# A nanobody against 5-formyltetrahydrofolate cyclo-ligase

The binder covers a patch of Bacteriovorax 5-formyltetrahydrofolate cyclo-ligase where helix, strands and loops present nonpolar side chains among polar and charged ones. All structures and binding effects here are computed, and none has been tested experimentally.

Target sequence: MGTKTELRLALKQKLGVLNESEQLKLSQKLSSNLRQLLNDLGVIQKNLVIGVYAPIEREPKWFTSLDESFHKLTAYPAFESGVMLFKKATLSELVESQDFGVTIFGPKAQAQVVEPQVLLIPGLGFGTKGERLGRGKGFYDRYLESHPVIKIGVAFEMQMENDIPTEAHDIKMDFVVTDQEVYITNR

Starting nanobody: DVQLVESGGGSVQAGGSLRLSCAASGKIPLAYLIGWFRQAPGKEREGVAAGNFFLGITYYADSVKGRFTVSLDNAENTVYLQMNSLKPEDTALYYCAAFFPSGGFGSGKVKLAYWGQGTQVTVSS

Folding the sequences together gives this model.
């Protein structure tokens, strides 16, 4: 049993104690920190398209402190022939689909393909130096390998871990935004 | 790691022009600004012009807007500062920097910065 497998289980259990009210309160704090970071980067002022995610279960609801002008700038993951790409859409435009044996919400097939320069990236755990422990499917890892982007890890503070196993070629986040802090990673 | 080397400084009469260069080596994080600060004798360091060239965003101090232009040559991995209509008050040691894009640019108090050694610009009346 690998150390990553044990850590994933522990983080899922830790997140499992959050109820919806607690998740929303933490998400509001996180979203406020995210808004400040996006403003500092100039993303909001320049109306740049940002790659985001549709939150599942206990993932942070990154959008809760962002206004309507931001929601027009989003792109969501889609999967074509097993390859992840991004399509411009708002949260309300997402539809159910079946990808890799799971039901997910994603953009309509006819939505415009775009290449965001900034991505919000979910995960089960993050380190203060930008380490990321994903759910184990490798979609973001493969996308990031061929797409230069500013990488913003998004997680609750309880998901921060000092001892995430990494390899030299693992892709690290440029920032990690939590309900308590914005971590600026040094590379 | 990251090294920044400035060049192009010198002396010029008021109203003249200079072009500063900042050659970068190493990998600058995509989220960083790269640009120019200056420090005149007896004054605090201040931001002049900077950009995030991956995102296509530029910033200028009010005192230089319309006179100075910051740009990037991707082929040379070099950031330029074109300085036109120079004034004696532009006399300063000019530094290239790569830094985190948060508050502090205008005041010269930036975070997580890589600095060059500086190049002198002197504008005579």
């Amino acid at each position: 049993m690998g150390t990553k497998t044990e850590l994933r289980l522990a983080l899922k259990q830790k997140l499992g104690v959050l109820n919806e009210s607690e998740q929303l309160k933490l998400s509001q704090k996180l979203s406020s920190n995210l808004r400040q970071l996006l403003n500092d980067l100039g993303v909001i002022q320049k109306n740049l398209v940002i790659g985001v995610y549709a939150p599942i279960e206990r993932e942070p609801k990154w959008f809760t402190s962002l206004d309507e002008s931001f929601h027009k700038l989003t792109a969501y993951p889609a999967f074509e022939s097993g390859v992840m790409l991004f399509k411009k859409a708002t949260l309300s435009e997402l539809v159910e689909s079946q990808d890799f044996g799971v039901t997910i919400f994603g953009p309509k097939a006819q939505a415009q393909v775009v290449e965001p320069q900034v991505l919000l990236i979910p995960g089960l755990g993050f380190g203060t130096k930008g380490e990321r422990l994903g759910r184990g499917k490798g979609f973001y890892d493969r996308y990031l390998e061929s797409h230069p982007v500013i990488k913003i890890g998004v997680a609750f503070e309880m998901q921060m871990e000092n001892d995430i196993p990494t390899e030299a070629h693992d892709i690290k986040m440029d920032f990690v935004v939590t309900d308590q802090e914005v971590y600026i990673t040094n590379r | 790691d990251v090294q920044l080397v400035e060049s192009g400084g010198g002396s010029v009469q008021a109203g003249g022009s200079l072009r500063l260069s900042c050659a970068a080596s190493g990998k600058i994080p995509l989220a960083y600004l790269i640009g120019w600060f200056r420090q005149a004798p007896g004054k605090e360091r201040e931001g002049v012009a900077a950009g995030n060239f991956f995102l296509g965003i530029t910033y200028y101090a009010d005192s230089v807007k319309g006179r100075f232009t910051v740009s990037l040559d991707n082929a040379e991995n070099t950031v330029y500062l074109q300085m036109n209509s120079l004034k004696p008050e532009d006399t300063a040691l000019y530094y290239c920097a790569a830094f985190f894009p948060s508050g502090g640019f205008g005041s010269g108090k930036v975070k997580l910065a890589y600095w060059g050694q500086g190049t002198q610009v002197t504008v005579s009346s």

Numbering is sequential along each chain, rather than by an antibody scheme. Target residues are marked as such; all others are the binder's. Each variant is built on and compared with the reference, the best design so far.

1. P29 in CDR1 only grazes target R187. Does P29T make this nanobody a better binder? Prediction: no, a far worse one. The variant has no reliable placement on the target. So light a contact explains little, but proline's rigid ring may help shape the loop.

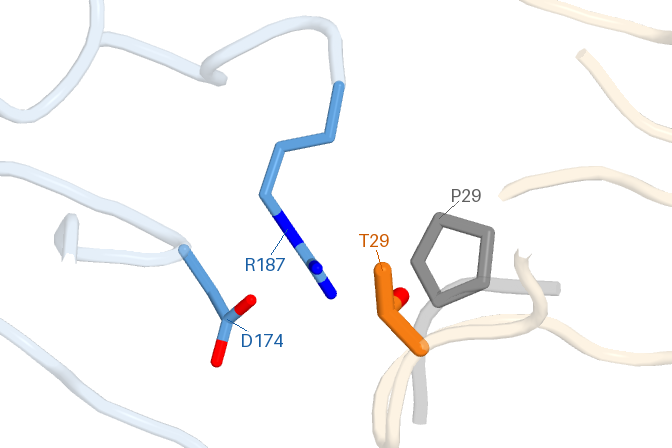
P29T overlaid on the reference pose near target D174 and R187, with the old side chain gray, the new one orange and target residues blue. Each close-up shows one of several predicted models, with close polar atoms joined by dashes; the description keeps to bonds found in a majority of the models.

2. In CDR2, L55 lies against target L48, Q117 and I150, the G56 backbone hydrogen-bonds to target K46, and I57 rests on target G42 and K46. Is the L55F, G56D, I57Y variant better, worse or tied? Prediction: far worse. No convincing complex emerges. Three larger neighbors may crowd the loop, though their effects cannot be separated.

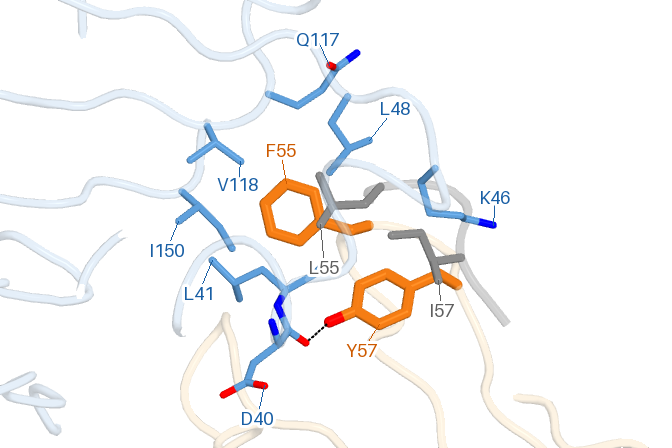
L55F and I57Y near target K46, L48, Q117 and I150.

3. P29 brushes target R187, I57 contacts target G42 and K46, and P101 in CDR3 sits on target L41. Is binding gained or reduced with P29Q, I57L and P101K? Prediction: greatly reduced. The binding position is uncertain. Losing two prolines could loosen two loops at once.

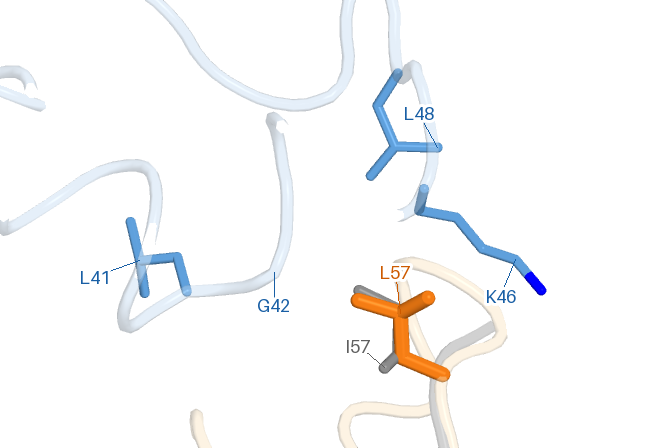
I57L overlaid on the reference pose near target G42 and K46.

4. In CDR3, K111 has no lasting target contact, while L112 leans on target I184. Do K111R and L112D improve the binder? Prediction: no, they make it worse. The model cannot place this variant with confidence. Trading a nonpolar contact for a charge may cost more than arginine supplies here.

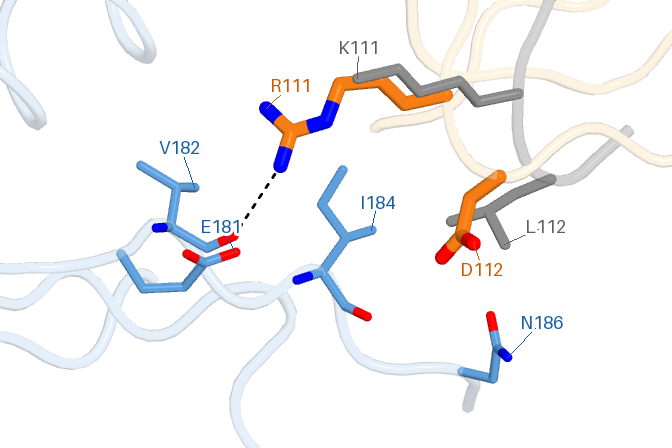
K111R and L112D near target I184 and N186.

5. G56 hydrogen-bonds to target K46, I57 meets target G42 and K46, and L112 meets target I184. Which tag fits G56K, I57F and L112F: better, worse or tie? Prediction: worse, by a wide margin. No dependable pose results. All three add bulk, which may be hard to accommodate.

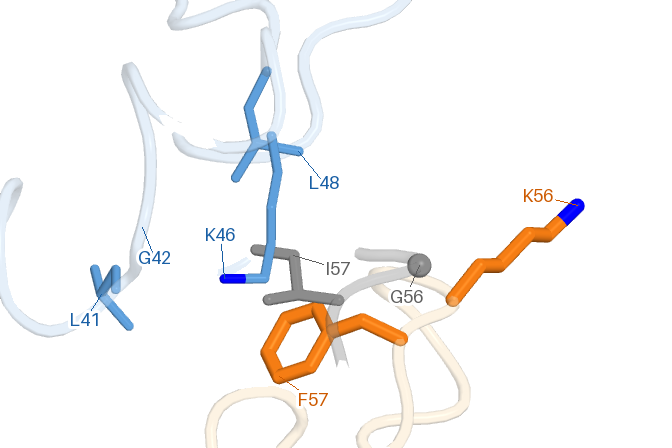
G56K and I57F near target G42, K46 and L48.

6. S102 in CDR3 makes glancing contact with target D40. Does binding rise or fall with S102Y? Prediction: it falls sharply. The complex is poorly defined. The old contact offers no clear explanation, though CDR3 in this reference may not tolerate a large ring.

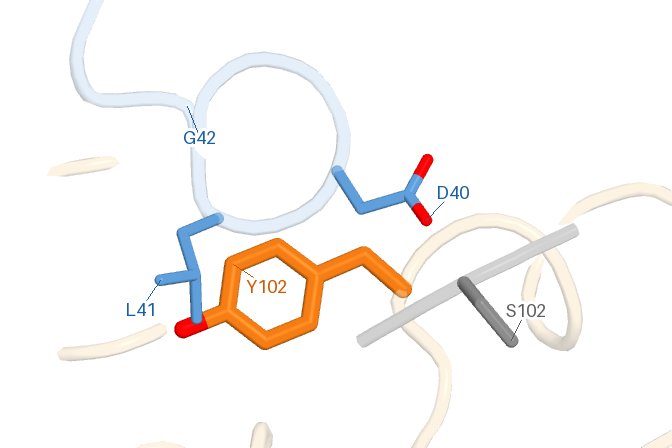
S102Y overlaid on the reference pose near target D40 and L41.

7. A31 in CDR1 nestles against target I150 and F175. Does A31N give a better binder? Prediction: no, a much worse one. It finds no secure placement. Alanine's methyl group probably fills a tight nonpolar space that suits neither a larger side chain nor a polar amide.

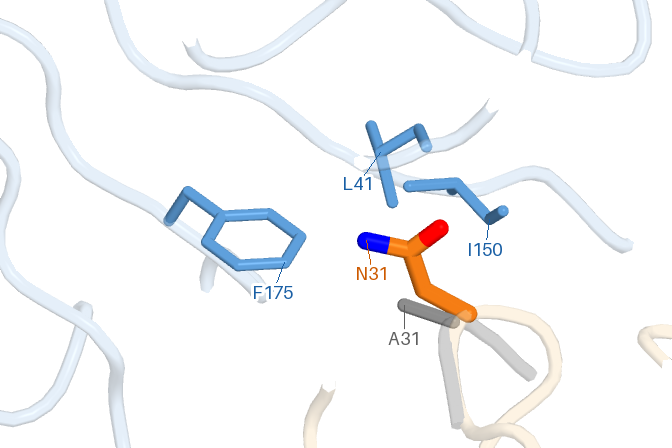
A31N overlaid on the reference pose near target I150 and F175.

8. A31 touches target I150 and F175, and I57 touches target G42 and K46. F54 in CDR2 spans target Q117, P148, V149 and I150, its backbone hydrogen-bonding to the glutamine. Are A31I, F54H and I57M together better, worse or tied? Prediction: far worse. The pose is unreliable. Crowding at 31 and a more polar ring at 54 are both plausible causes.

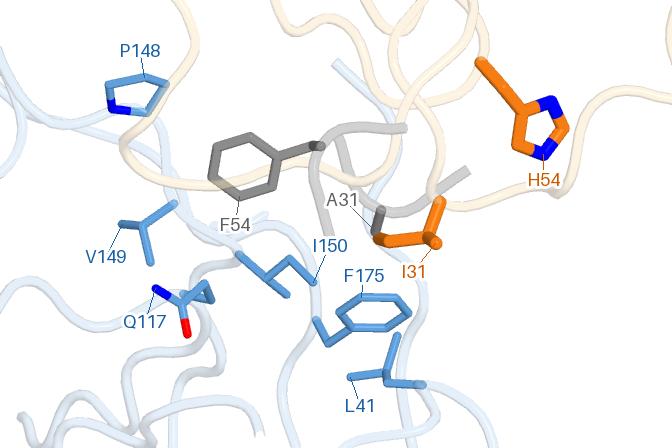
A31I and F54H near target Q117, P148, I150 and F175.

9. L55 contacts target L48, Q117 and I150, while F100 in CDR3 covers target F175 and I184. Is binding gained or reduced with L55F and F100G? Prediction: strongly reduced. No trustworthy arrangement appears. Glycine removes a nonpolar side chain altogether, and phenylalanine may overfill leucine's place.

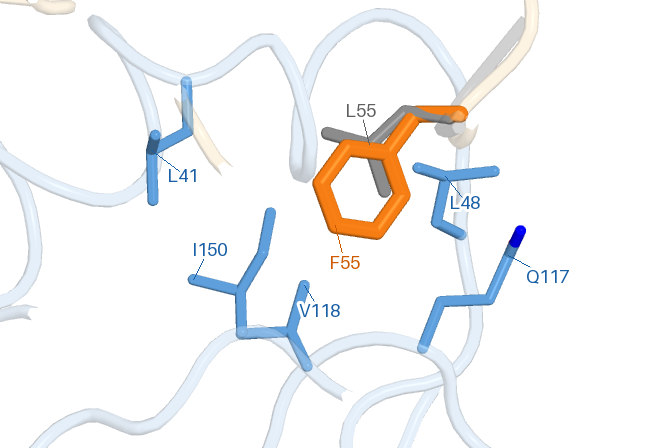
L55F overlaid on the reference pose near target L48, Q117 and I150.

10. F100 rests on target F175 and I184, K111 has no stable partner, and L112 touches target I184. Do F100I, K111R and L112D make a better binder? Prediction: yes, they do, and this variant becomes the reference. I100 keeps the contact with target F175. R111 forms a salt bridge with target D40 and lies against target I184, while D112 skims target I184 and N186. The G103 backbone gains a hydrogen bond to target D40. Only F100I separates this from variant 4, so the smaller nonpolar side chain probably lets CDR3 settle where arginine can reach the acid. F100I alone is untested.

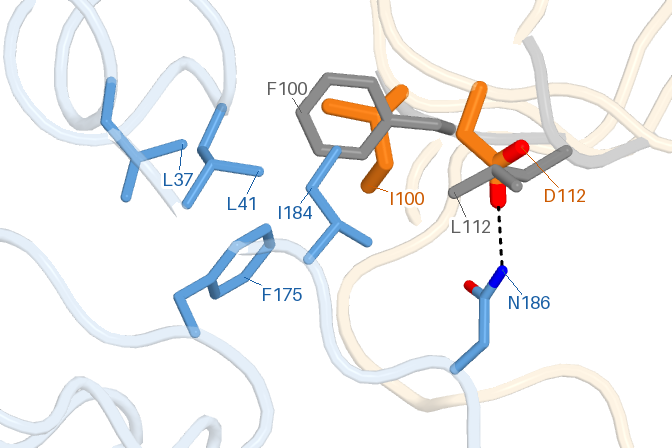
F100I and L112D near target F175, I184 and N186.

11. Y59 in CDR2 grazes target L41 and G42, the G103 backbone bonds to target D40, and D112 brushes target I184 and N186. Tag the Y59L, G103Q, D112V variant: better, worse or tie? Prediction: much worse. Its placement is doubtful. One possibility is that the bond from 103 needs a backbone shape that glycine adopts most easily.

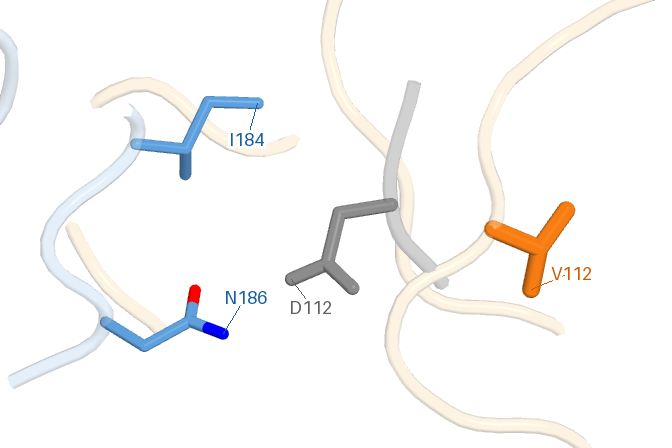
D112V overlaid on the reference pose near target I184 and N186.

12. L55 sits against target L48, Q117 and I150, I100 against target F175, and D112 lightly against target I184 and N186. Is binding gained or reduced with L55Y, I100L and D112Q? Prediction: greatly reduced. No well-defined complex forms. An aromatic ring at 55 may again fit poorly, but either CDR3 replacement could contribute.

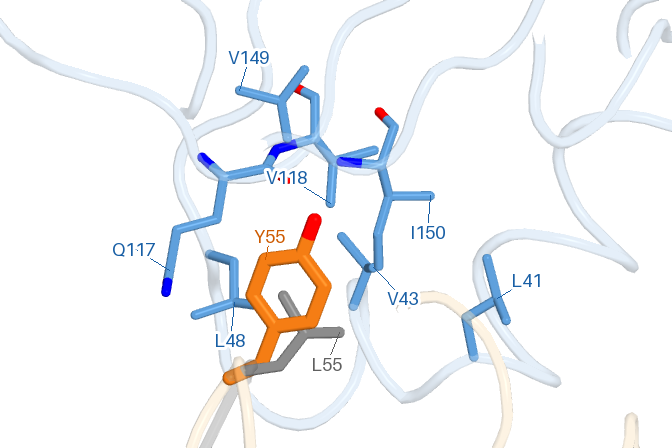
L55Y overlaid on the reference pose near target L48, Q117 and I150.

13. In the current reference, S102 still only skims target D40. Does S102Y improve this binder? Prediction: yes, it does, and the replacement is carried forward. Y102 touches target D40 just as lightly, while P29 now presses against target R187. The tyrosine's own contacts do not explain the gain. The contrast with variant 6 suggests that its effect depends on the replacements at 100, 111 and 112, perhaps through loop shape.

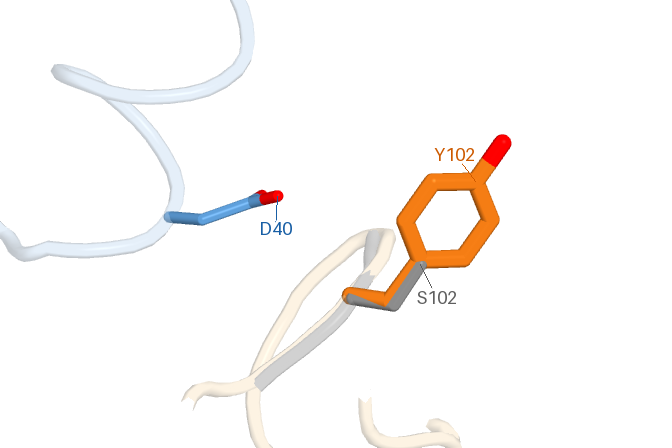
S102Y beside target D40.

14. A31 fits against target I150 and F175, and Y59 brushes target L41 and G42. Is the A31L, Y59Q variant better, worse or tied? Prediction: far worse. The model settles on no firm pose. Every larger residue tried at 31 accompanies a loss, which suggests limited room, although Y59Q may share the blame.

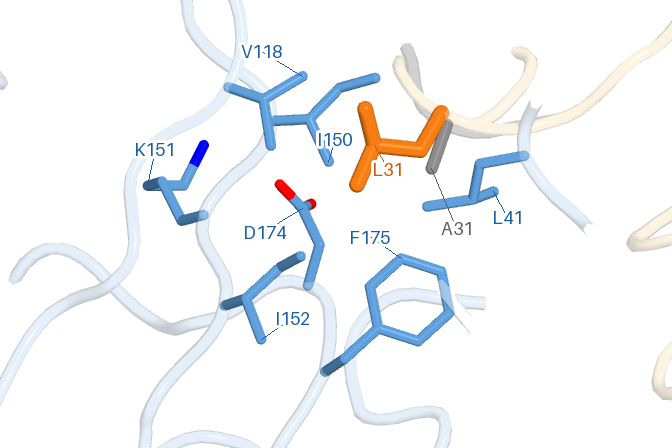
A31L overlaid on the reference pose near target L41, I150 and F175.

15. L55 meets target L48, Q117 and I150, while Y59 lightly touches target L41 and G42. Does binding rise or fall with L55D and Y59L? Prediction: it falls steeply. The binding position is unresolved. Burying a charge between nonpolar side chains is likely costly, though neither replacement is tested alone.

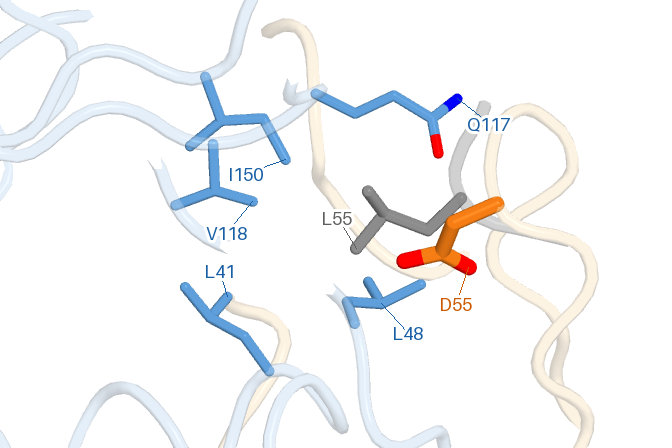
L55D overlaid on the reference pose near target L48, Q117 and I150.

16. F54 covers target Q117, P148, V149 and I150, with a backbone hydrogen bond to the first. Does F54L make a better binder? Prediction: no, a far worse one. No credible pose remains. Leucine preserves nonpolar character, so phenylalanine's broad, flat shape probably matters too, consistent with the histidine in variant 8.

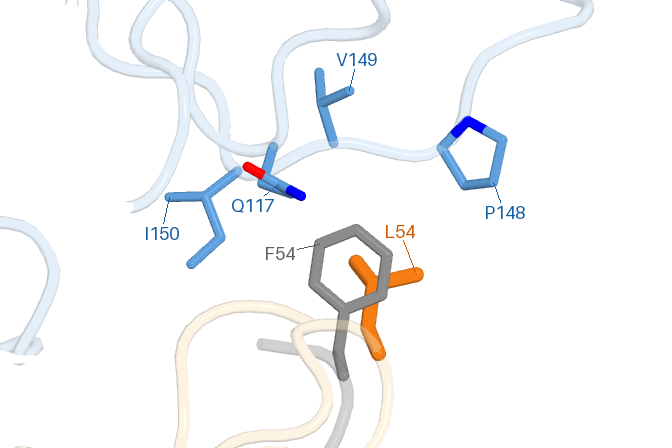
F54L near target Q117, P148, V149 and I150.

17. In CDR1, L30 lies on target P148 and V149, while L33 makes no persistent target contact. Which tag fits L30I and L33P: better, worse or tie? Prediction: better, so this variant becomes the reference. I30 contacts target V149 and I150, and P33 still has no steady partner. Y32 gains contact with target I184, and Y59 rests on target L41 and hydrogen-bonds to its backbone. Y114 loses contact with target R187. Isoleucine's branching and proline's rigidity may reseat CDR1, but neither can be credited alone.

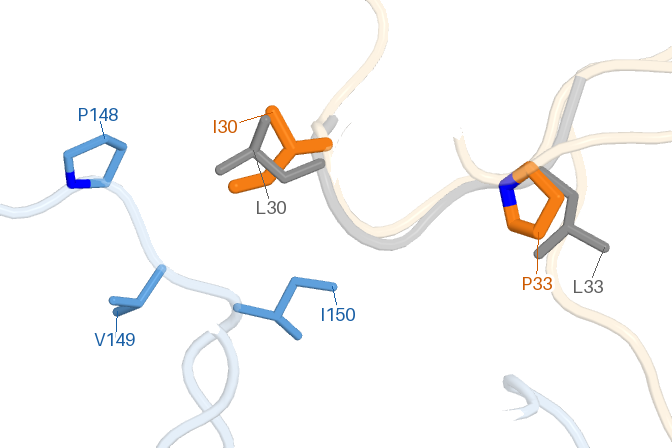
L30I and L33P near target P148, V149 and I150.

18. G56 now only brushes target K46. Is binding gained or reduced with G56I? Prediction: greatly reduced. I56 has no consistent target contact, P29 leaves target R187, and G104 loses a backbone hydrogen bond to target D40. These distant losses suggest that the binder shifts, perhaps because CDR2 needs glycine's flexibility. That would also fit variants 2 and 5.

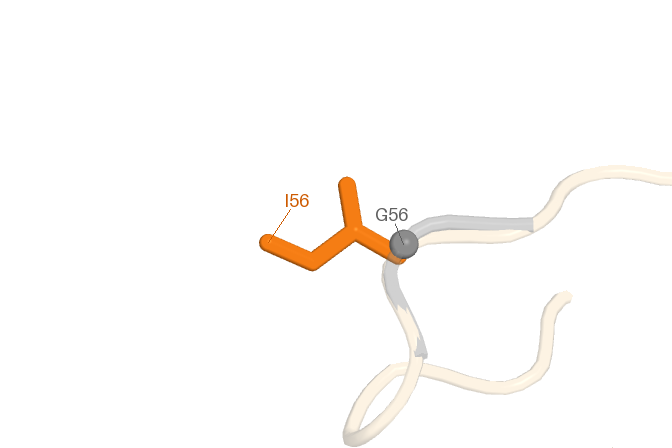
G56I, with no target residue close enough to be drawn.

The best design overall is variant 17, carrying L30I, L33P, F100I, S102Y, K111R and L112D. It is predicted to bind far better than the starting nanobody, with a confidently modelled interface.

Final sequence: DVQLVESGGGSVQAGGSLRLSCAASGKIPIAYPIGWFRQAPGKEREGVAAGNFFLGITYYADSVKGRFTVSLDNAENTVYLQMNSLKPEDTALYYCAAFIPYGGFGSGKVRDAYWGQGTQVTVSS

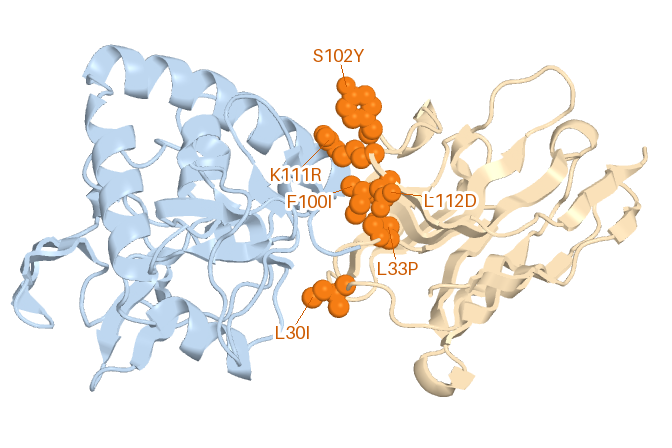
The final complex, with the target pale blue, the binder pale orange and side chains that differ from the start as orange spheres.

## What the predictions favor

The target's nonpolar surface favors closely fitted side chains. In the final model, I30 meets target V149 and I150, small A31 fits against target I150 and F175, and I100 covers target F175 and I184. Aromatic F54 spans target Q117 and P148 through I150. Beside it, aliphatic L55 meets target L48, Q117 and I150, and I57 meets target G42 and K46.

Polar partners complete the modelled interface. Target D40 takes a salt bridge from R111 and backbone hydrogen bonds from G103 and G104. D112 pairs with target R187, and Y59 hydrogen-bonds to the backbone of target L41.

The predictions favor keeping P29, A31, F54 and G56, each of which fares badly when replaced alone. They also caution against rings or charge at 55, and against replacing I57 or Y59, though that evidence comes only from combined replacements. CDR3 is best judged as a unit: the K111R and L112D pair comes out ahead only alongside F100I, and S102Y only once all three are present.